Side-chain swaps in a minibinder against a bacterial flavodoxin-like domain-containing protein

Target, flavodoxin-like domain-containing protein: MLFTKKRKLQNPHILVAYFSRSGNTRRIAKAICRQTGGTLFEIQPRTPYPPSYEETVAKAREEIQRGYLPALKERAGGMKPYKTVFIGSPNWWGTLAPPAAAFLAEHGLAGRIVVPFCTYGGSGIEELCGTVARLCPQARVLSAFEAYGPKAKTGAVKRQTGKWLRRIGMIR

Starting binder: MDPDDLDRRERRFLLRTAYRAGKEGPSRAAREIVRLIEHPDHDDDAVFREILRLARQLLDESGFEWFN

In silico complex, binder last:
Amino acid sequence: MLFTKKRKLQNPHILVAYFSRSGNTRRIAKAICRQTGGTLFEIQPRTPYPPSYEETVAKAREEIQRGYLPALKERAGGMKPYKTVFIGSPNWWGTLAPPAAAFLAEHGLAGRIVVPFCTYGGSGIEELCGTVARLCPQARVLSAFEAYGPKAKTGAVKRQTGKWLRRIGMIR
Amino acid sequence: MDPDDLDRRERRFLLRTAYRAGKEGPSRAAREIVRLIEHPDHDDDAVFREILRLARQLLDESGFEWFN
Repeated sequence: MLFTKKRKLQNPHILVAYFSRSGNTRRIAKAICRQTGGTLFEIQPRTPYPPSYEETVAKAREEIQRGYLPALKERAGGMKPYKTVFIGSPNWWGTLAPPAAAFLAEHGLAGRIVVPFCTYGGSGIEELCGTVARLCPQARVLSAFEAYGPKAKTGAVKRQTGKWLRRIGMIR
Repeated sequence: MDPDDLDRRERRFLLRTAYRAGKEGPSRAAREIVRLIEHPDHDDDAVFREILRLARQLLDESGFEWFN
């Protein structure tokens, strides 16, 4: 027998849900899944954002100003097996992108651990974490991870992700 | 985007994002953004407009994006 399949680390109690426009947040989500064994779920709005960057910025601004929560393309299914839910988003206008906010509003997370992570251009995470807490009022929200989006694919960001996961008790 | 239409929260987001882009960039525009934001007058509307102008220049030069 010349081939041995490596068994992937799996933890059926961890969900890693994320929205990503440019792929930067997706890279962080994949790194979290690789290190925790969690299930990856991409959050997608039913109506995609426009391909134009400037139109996306303008649409996201309007949605955030209104508190608009777009319809999502798919649900993650039942939350019962998941004790920990990572929620990932780019930081748009200081907060969650609307699809990530919609995911939190649509899925019941009471009694669960919720762990935010984001990519950013330079803005702080305080308002983003406040939005998570408001949308998940009966969840335990842990310390968020943030990464500068253009550097999300670097080895440094992967190491920072691992340090953070150890710090919050999600890996050894 | 029109500076006159931005509220205080939106202005803060753009300033913080431009600052990081300036700290990461090697160009004259990037250095000037950092200088302007670190100055006590950075809240002045004319200074804010200049920061946005330089940030657009960075977008044209290096692919700087508000949403990353």

All structures and binding effects below were predicted by computation, and none was measured in a laboratory.

Mutant 1. R16D+E65D was made on the starting binder, the first template. Binder Arg16 had packed on target Ser123 and formed a salt bridge with Glu126, while binder Glu65 had paired with target Arg21 and rested on Tyr53. With both swaps, binding was expected to increase. Asp16 gave up the bridge and lay against target Gly122 and Ser123, and Asp65 kept its predecessor's partners. Binder Leu59 and Trp66 gained contacts with target Tyr53, which may have helped, though neither swap could be credited alone. This became the template.

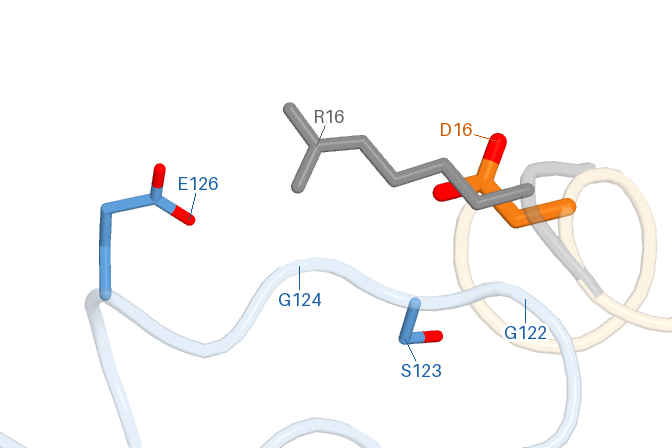
R16D near target Gly122, Ser123 and Glu126, with the old side chain gray, the new one orange and the target's residues blue. Each close-up shows one of several predicted models, with close polar atoms joined by dashes; the text goes by what most predictions agree on, which may be fewer bonds.

Mutant 2. M1V+T17W changed binder Met1, which had packed on target Trp93, and Thr17, which had touched target Gly121. The predicted effect on binding was detrimental. Val1 lay on target Ala58 and Arg61 instead, and Trp17 found no new partner despite its bulk. Losing cover on Trp93 may have contributed, as may the lost contacts of binder Leu59 and Trp66 with target Tyr53.

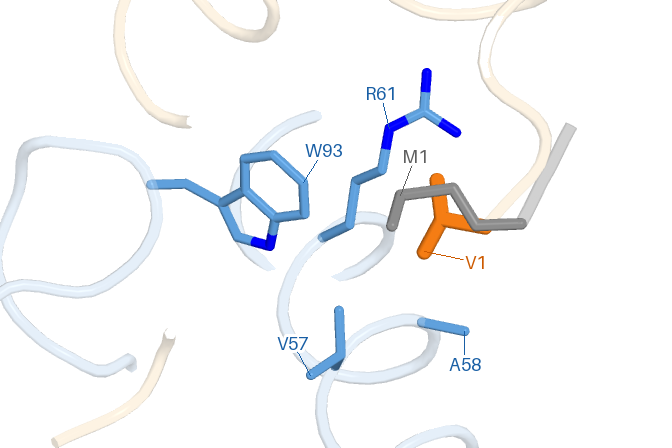
M1V with target Val57, Ala58, Arg61 and Trp93.

Mutant 3. In L6K+E24D+F67D, binder Leu6 had grazed target Arg61 and Trp93, and Glu24 had met target Tyr148 and Lys151. Binder Phe67 had nestled among target Thr56, Val57, Ala60, Trp92 and Trp93. When these swaps were modeled, the complex was severely destabilized. The binder could not be placed reliably. A carboxylate in the largely nonpolar site of Phe67 was a plausible cause, but the other swaps could have shared the blame.

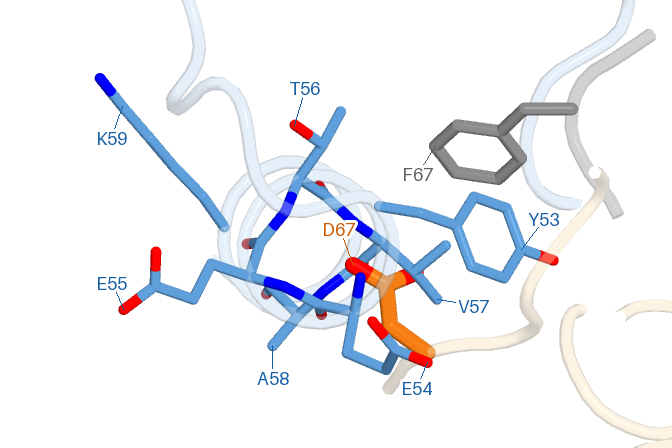
F67D laid onto the template's pose, beside target residues Tyr53 through Lys59.

Mutant 4. N68Q lengthened the binder's last residue, which had hydrogen-bonded through its backbone to target Asn24 and Thr119 and packed on Pro150. The predicted hold on the target was neither tighter nor looser. Gln68 kept those contacts and also reached target Tyr120 and Gly121. Either amide seemed acceptable, perhaps because the backbone did the anchoring. The template kept Asn68.

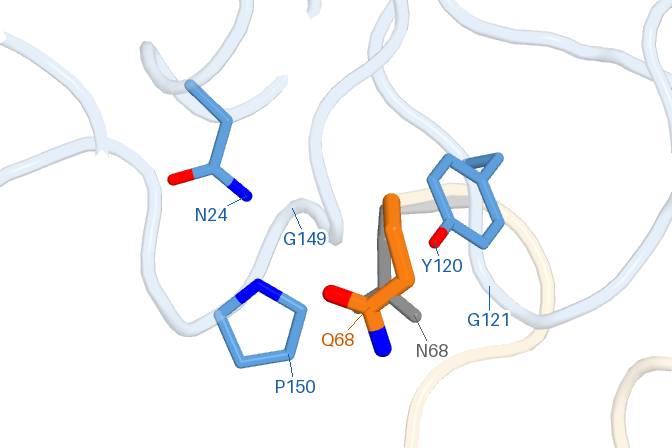
N68Q among target Asn24, Tyr120, Gly121 and Pro150.

Mutant 5. F13V+R56D replaced binder Phe13, which had lain against target Trp92, Trp93 and Ser123, and Arg56, which had formed a salt bridge with target Glu54. Carrying both, the binder was predicted to bind far worse than the template. No dependable bound arrangement emerged. Valine offered much less surface to the tryptophans, and aspartate could have repelled Glu54, so either swap might have been responsible.

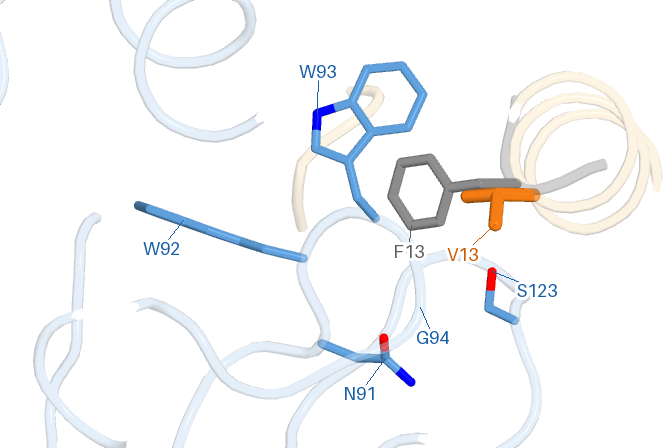
F13V beside target Trp92, Trp93, Gly94 and Ser123.

Mutant 6. E24K reversed the charge of binder Glu24, which had packed on target Tyr148 and formed a salt bridge with Lys151. Binding was expected to decrease relative to the template. Lys24 still rested on Tyr148, but the bridge was gone, as were some contacts with target Tyr53. Trading attraction to Lys151 for a like charge was the likeliest explanation.

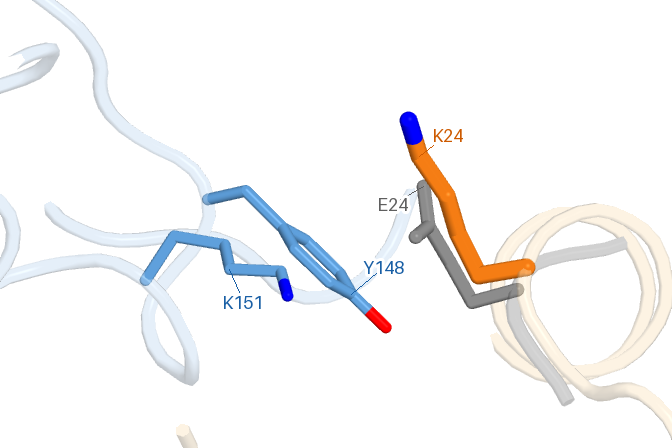
E24K with target Tyr148 and Lys151.

Mutant 7. F67I exchanged the binder ring that had sat among target Thr56, Val57, Ala60, Trp92 and Trp93 for a branched aliphatic side chain. The computed effect on binding was strongly detrimental. The position of the binder became uncertain. This lone swap suggested that being hydrophobic was not enough, and that the site needed the reach and flat face of a ring.

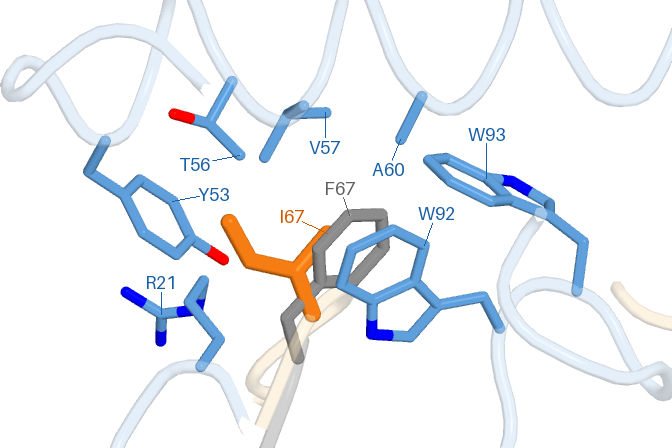
F67I among target Tyr53, Thr56, Val57, Ala60, Trp92 and Trp93.

Mutant 8. A55L+L59R+N68Q altered binder Ala55, which had no lasting target contact, and Leu59, which had packed on target Tyr53. It also altered Asn68, the partner of target Asn24, Thr119 and Pro150. When the set was modeled, the complex was stabilized. Leu55 stayed clear of the target, while Arg59 kept Tyr53 and added a salt bridge to target Glu54. Gln68 now hydrogen-bonded to Asn24 through its side chain. Since N68Q alone had been neutral, the new bridge was an appealing explanation, although L59R was not tested separately. All three swaps entered the template.

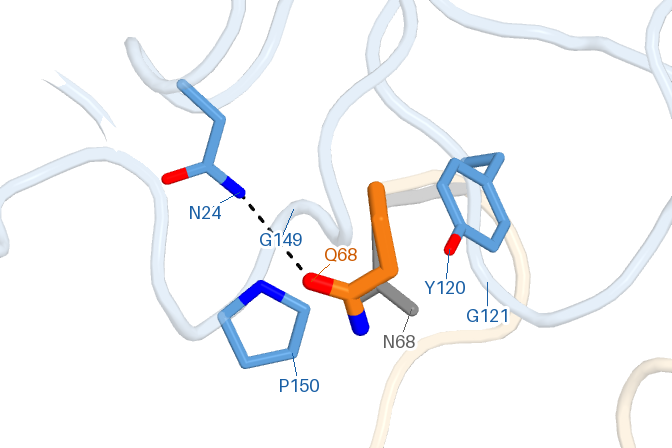
N68Q with target Asn24, Tyr120, Gly121, Gly149 and Pro150.

Mutant 9. In R9Q+A21Y+F67L, binder Arg9 had bonded to the backbone of target Trp93 and paired with Glu127, and Ala21 had brushed target Tyr148. Binder Phe67 had touched target Tyr53, Thr56, Val57, Ala60, Trp92 and Trp93. The predicted hold was much looser. Gln9 managed only a hydrogen bond to Glu127, Tyr21 gained nothing, and Leu67 lost Tyr53, Ala60 and Trp93. The missing ion pair and the underfilled nonpolar site probably both counted.

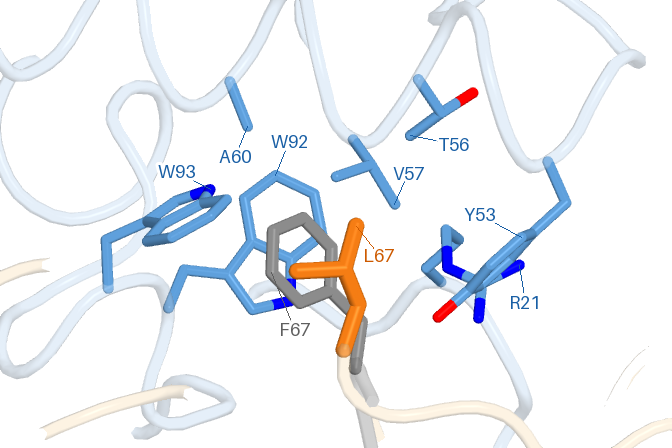
F67L among target Tyr53, Thr56, Val57, Ala60, Trp92 and Trp93.

Mutant 10. E10N shortened and neutralized binder Glu10, which had packed on target Arg61 and Trp93, formed a salt bridge with Arg61 and hydrogen-bonded to Gln65. With Asn10, the binder was predicted to bind worse than the template. The packing survived, but the bridge became an ordinary hydrogen bond and the link to Gln65 vanished. Both charge and length appeared useful here.

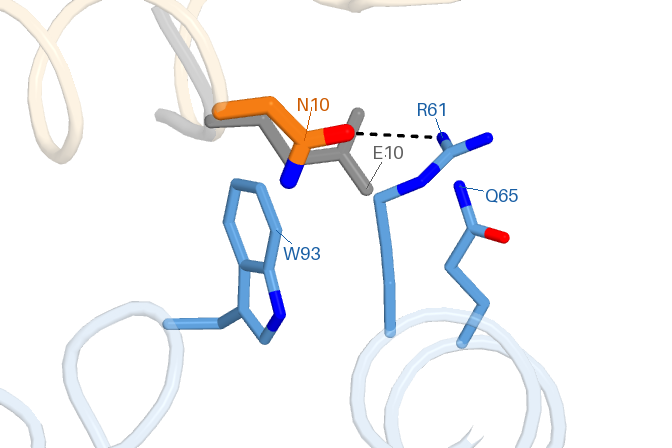
E10N facing target Arg61, Gln65 and Trp93.

Mutant 11. In R20M+A21D+Q68F, binder Arg20 had hydrogen-bonded to target Tyr120 and packed on Gly121, Gly122 and Tyr148, close to the like charge of Lys151. Binder Ala21 had skimmed target Tyr148, and Gln68 had engaged target Asn24, Thr119 and Pro150. Binding was expected to fall sharply. Met20 kept the packing without the hydrogen bond, Asp21 made no stable contact, and Phe68 packed on target Asn24, Thr119 and Gly149 without bonding to them. Binder Glu24 also lost its partners. The forfeited polar contacts likely outweighed any relief of repulsion near Lys151.

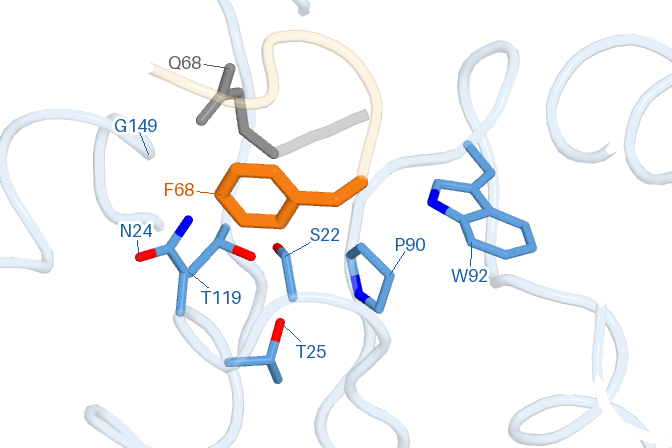
Q68F among target Ser22, Asn24, Trp92, Thr119 and Gly149.

Mutant 12. D5W+E24I+Q68K replaced binder Asp5, whose backbone had bonded to target Arg61, and Glu24, the partner of target Tyr148 and Lys151. It also replaced Gln68, which had bonded to target Asn24 and Thr119. The predicted effect was highly detrimental. The model settled on no convincing complex. Isoleucine could not pair with Lys151, which echoed E24K, but the three effects could not be separated.

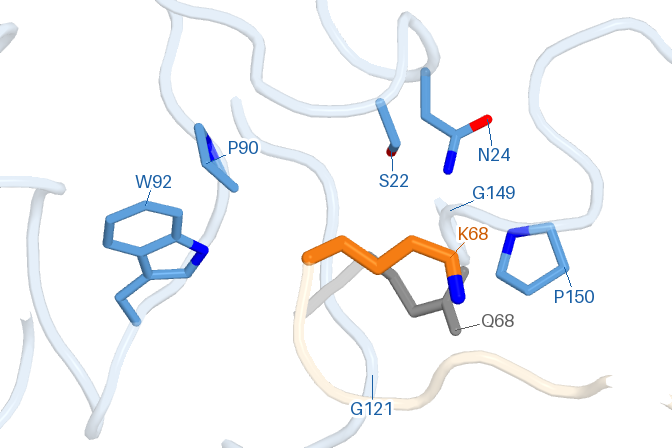
Q68K near target Ser22, Asn24, Trp92, Gly121 and Pro150.

Mutant 13. E10G removed the binder side chain that had engaged target Arg61, Gln65 and Trp93. When it was modeled, the complex was greatly destabilized. No trustworthy binding geometry remained. Unlike asparagine, glycine could preserve neither side-chain packing nor a side-chain hydrogen bond, and it may also have loosened the binder's first helix.

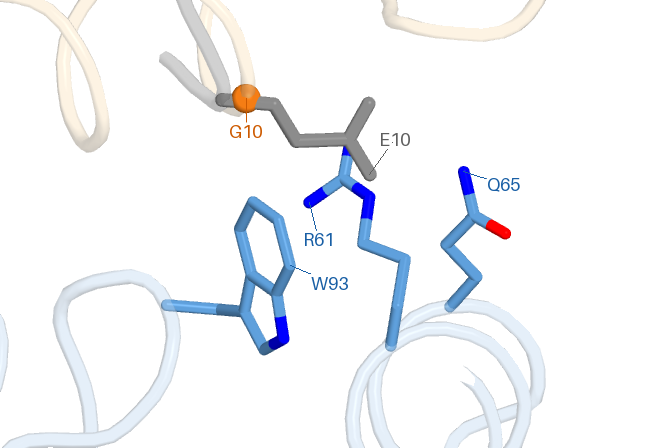
E10G opposite target Arg61, Gln65 and Trp93.

Mutant 14. In F13V+A21V+Q68L, binder Phe13 had packed on target Trp92, Trp93 and Ser123, Ala21 had grazed target Tyr148, and Gln68 had bonded to target Asn24 and Thr119. The computed hold was far looser. Val13 touched target Trp93 and Gly94 but missed Trp92, and Val21 remained marginal. Leu68 left its site and only brushed target Tyr53, Val57 and Trp93. Thinner aromatic packing and a displaced tail probably cost more than new salt bridges elsewhere, from binder Arg12 and Arg20, could repay.

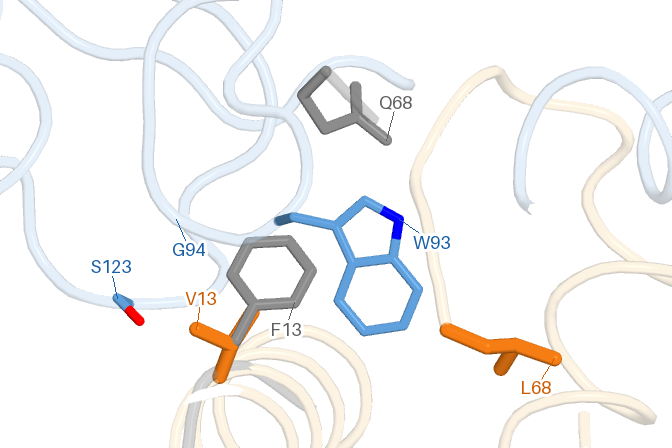
Q68L and F13V, with the template laid onto the mutant's pose, near target Trp93, Gly94 and Ser123.

Mutant 15. F13A cut back the binder ring that had rested on target Trp92, Trp93 and Ser123. Carrying it, the binder was predicted to bind far worse than the template. Its placement on the target was unresolved. This swap isolated position 13 and suggested that a large side chain against the tryptophans was central, consistent with both F13V mutants.

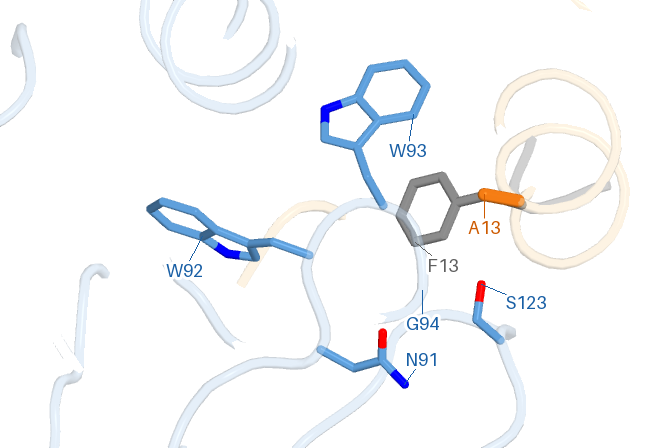
F13A beside target Trp92, Trp93, Gly94 and Ser123.

Mutant 16. E10V+F13L+L14V changed three binder residues that had all packed on target Trp93. Glu10 had also held target Arg61 and Gln65, and Phe13 had reached target Trp92 and Ser123. Binding was expected to drop steeply. No well-defined complex was obtained. Removing the charge and trimming the packing together probably undid this face of the helix, so leucine at position 13 could not be judged alone.

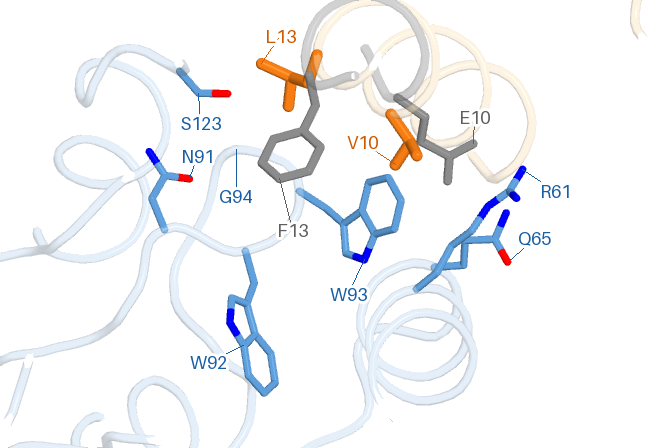
F13L and E10V with target Arg61, Gln65, Trp92, Trp93 and Ser123.

Mutant 17. In R9H+E10D+A21E, binder Arg9 had held target Glu127 and the Trp93 backbone, Glu10 had engaged target Arg61, Gln65 and Trp93, and Ala21 had lightly touched target Tyr148. The modeled effect on binding was severely detrimental. The binder found no reliable seat. Histidine is shorter than arginine and mostly neutral, and aspartate keeps the charge of glutamate with less reach, so both salt bridges may have suffered. The part played by Glu21 was unclear.

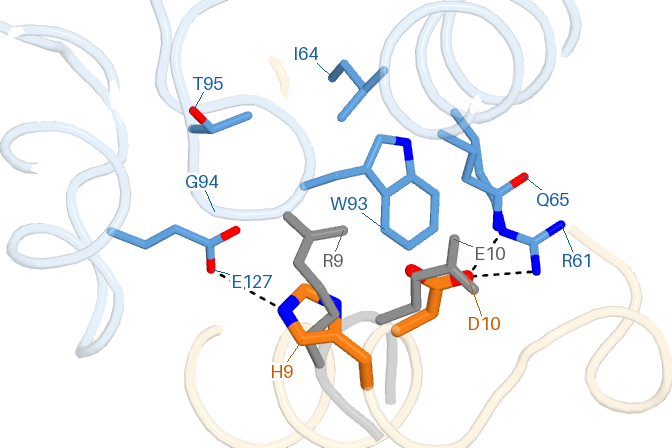
E10D and R9H with target Arg61, Gln65, Trp93 and Glu127.

Mutant 18. W66L replaced binder Trp66, which had made only glancing contact with target Tyr53 and Gly121. When it was modeled, the complex was stabilized. Leu66 packed on Tyr53 and hydrogen-bonded to it through the backbone. Binder Leu6 also settled on target Trp93, and Thr17 on Gly121. The smaller side chain may have let the tail sit more snugly, and the swap was kept.

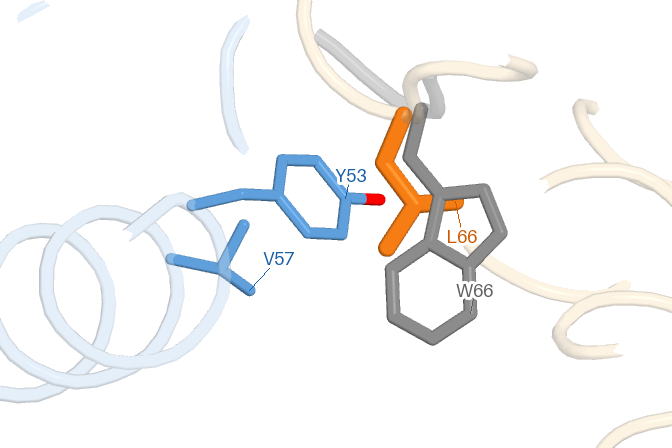
W66L beside target Tyr53 and Val57.

The best design overall was mutant 18, which carried R16D+A55L+L59R+E65D+W66L+N68Q and was predicted to bind far better than the starting binder.

Final binder: MDPDDLDRRERRFLLDTAYRAGKEGPSRAAREIVRLIEHPDHDDDAVFREILRLLRQLRDESGFDLFQ

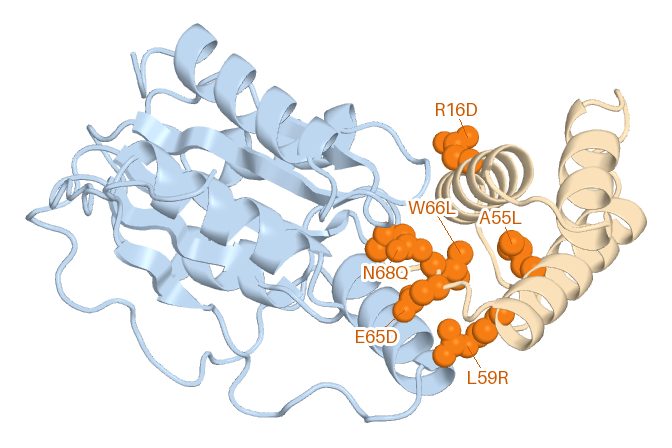
The whole final complex, with the target pale blue, the binder pale orange and the side chains that differ from the start as orange spheres.

The predictions favored a binder that covered target Trp92 and Trp93 with the rings of Phe13 and Phe67, supported on Trp93 by Met1, Leu6 and Leu14. Around this core they favored long charged side chains: binder Glu10 for target Arg61 and Gln65, and Glu24 for target Lys151. Binder Arg9, facing target Glu127, and Arg20, facing Tyr120, also looked worth keeping, though they were only changed alongside other residues.

Near target Tyr53, the predictions preferred leucine to tryptophan at binder position 66. Binder Arg59 and Asp65 also packed there, but their salt bridges were absent from the final model, so their charges were of less certain value. Position 68 accepted either asparagine or glutamine against target Asn24 and Thr119, while other residues there appeared only in poorly faring combinations. The predictions argued most directly against shrinking either phenylalanine, shortening and neutralizing Glu10, or putting a positive charge at binder position 24.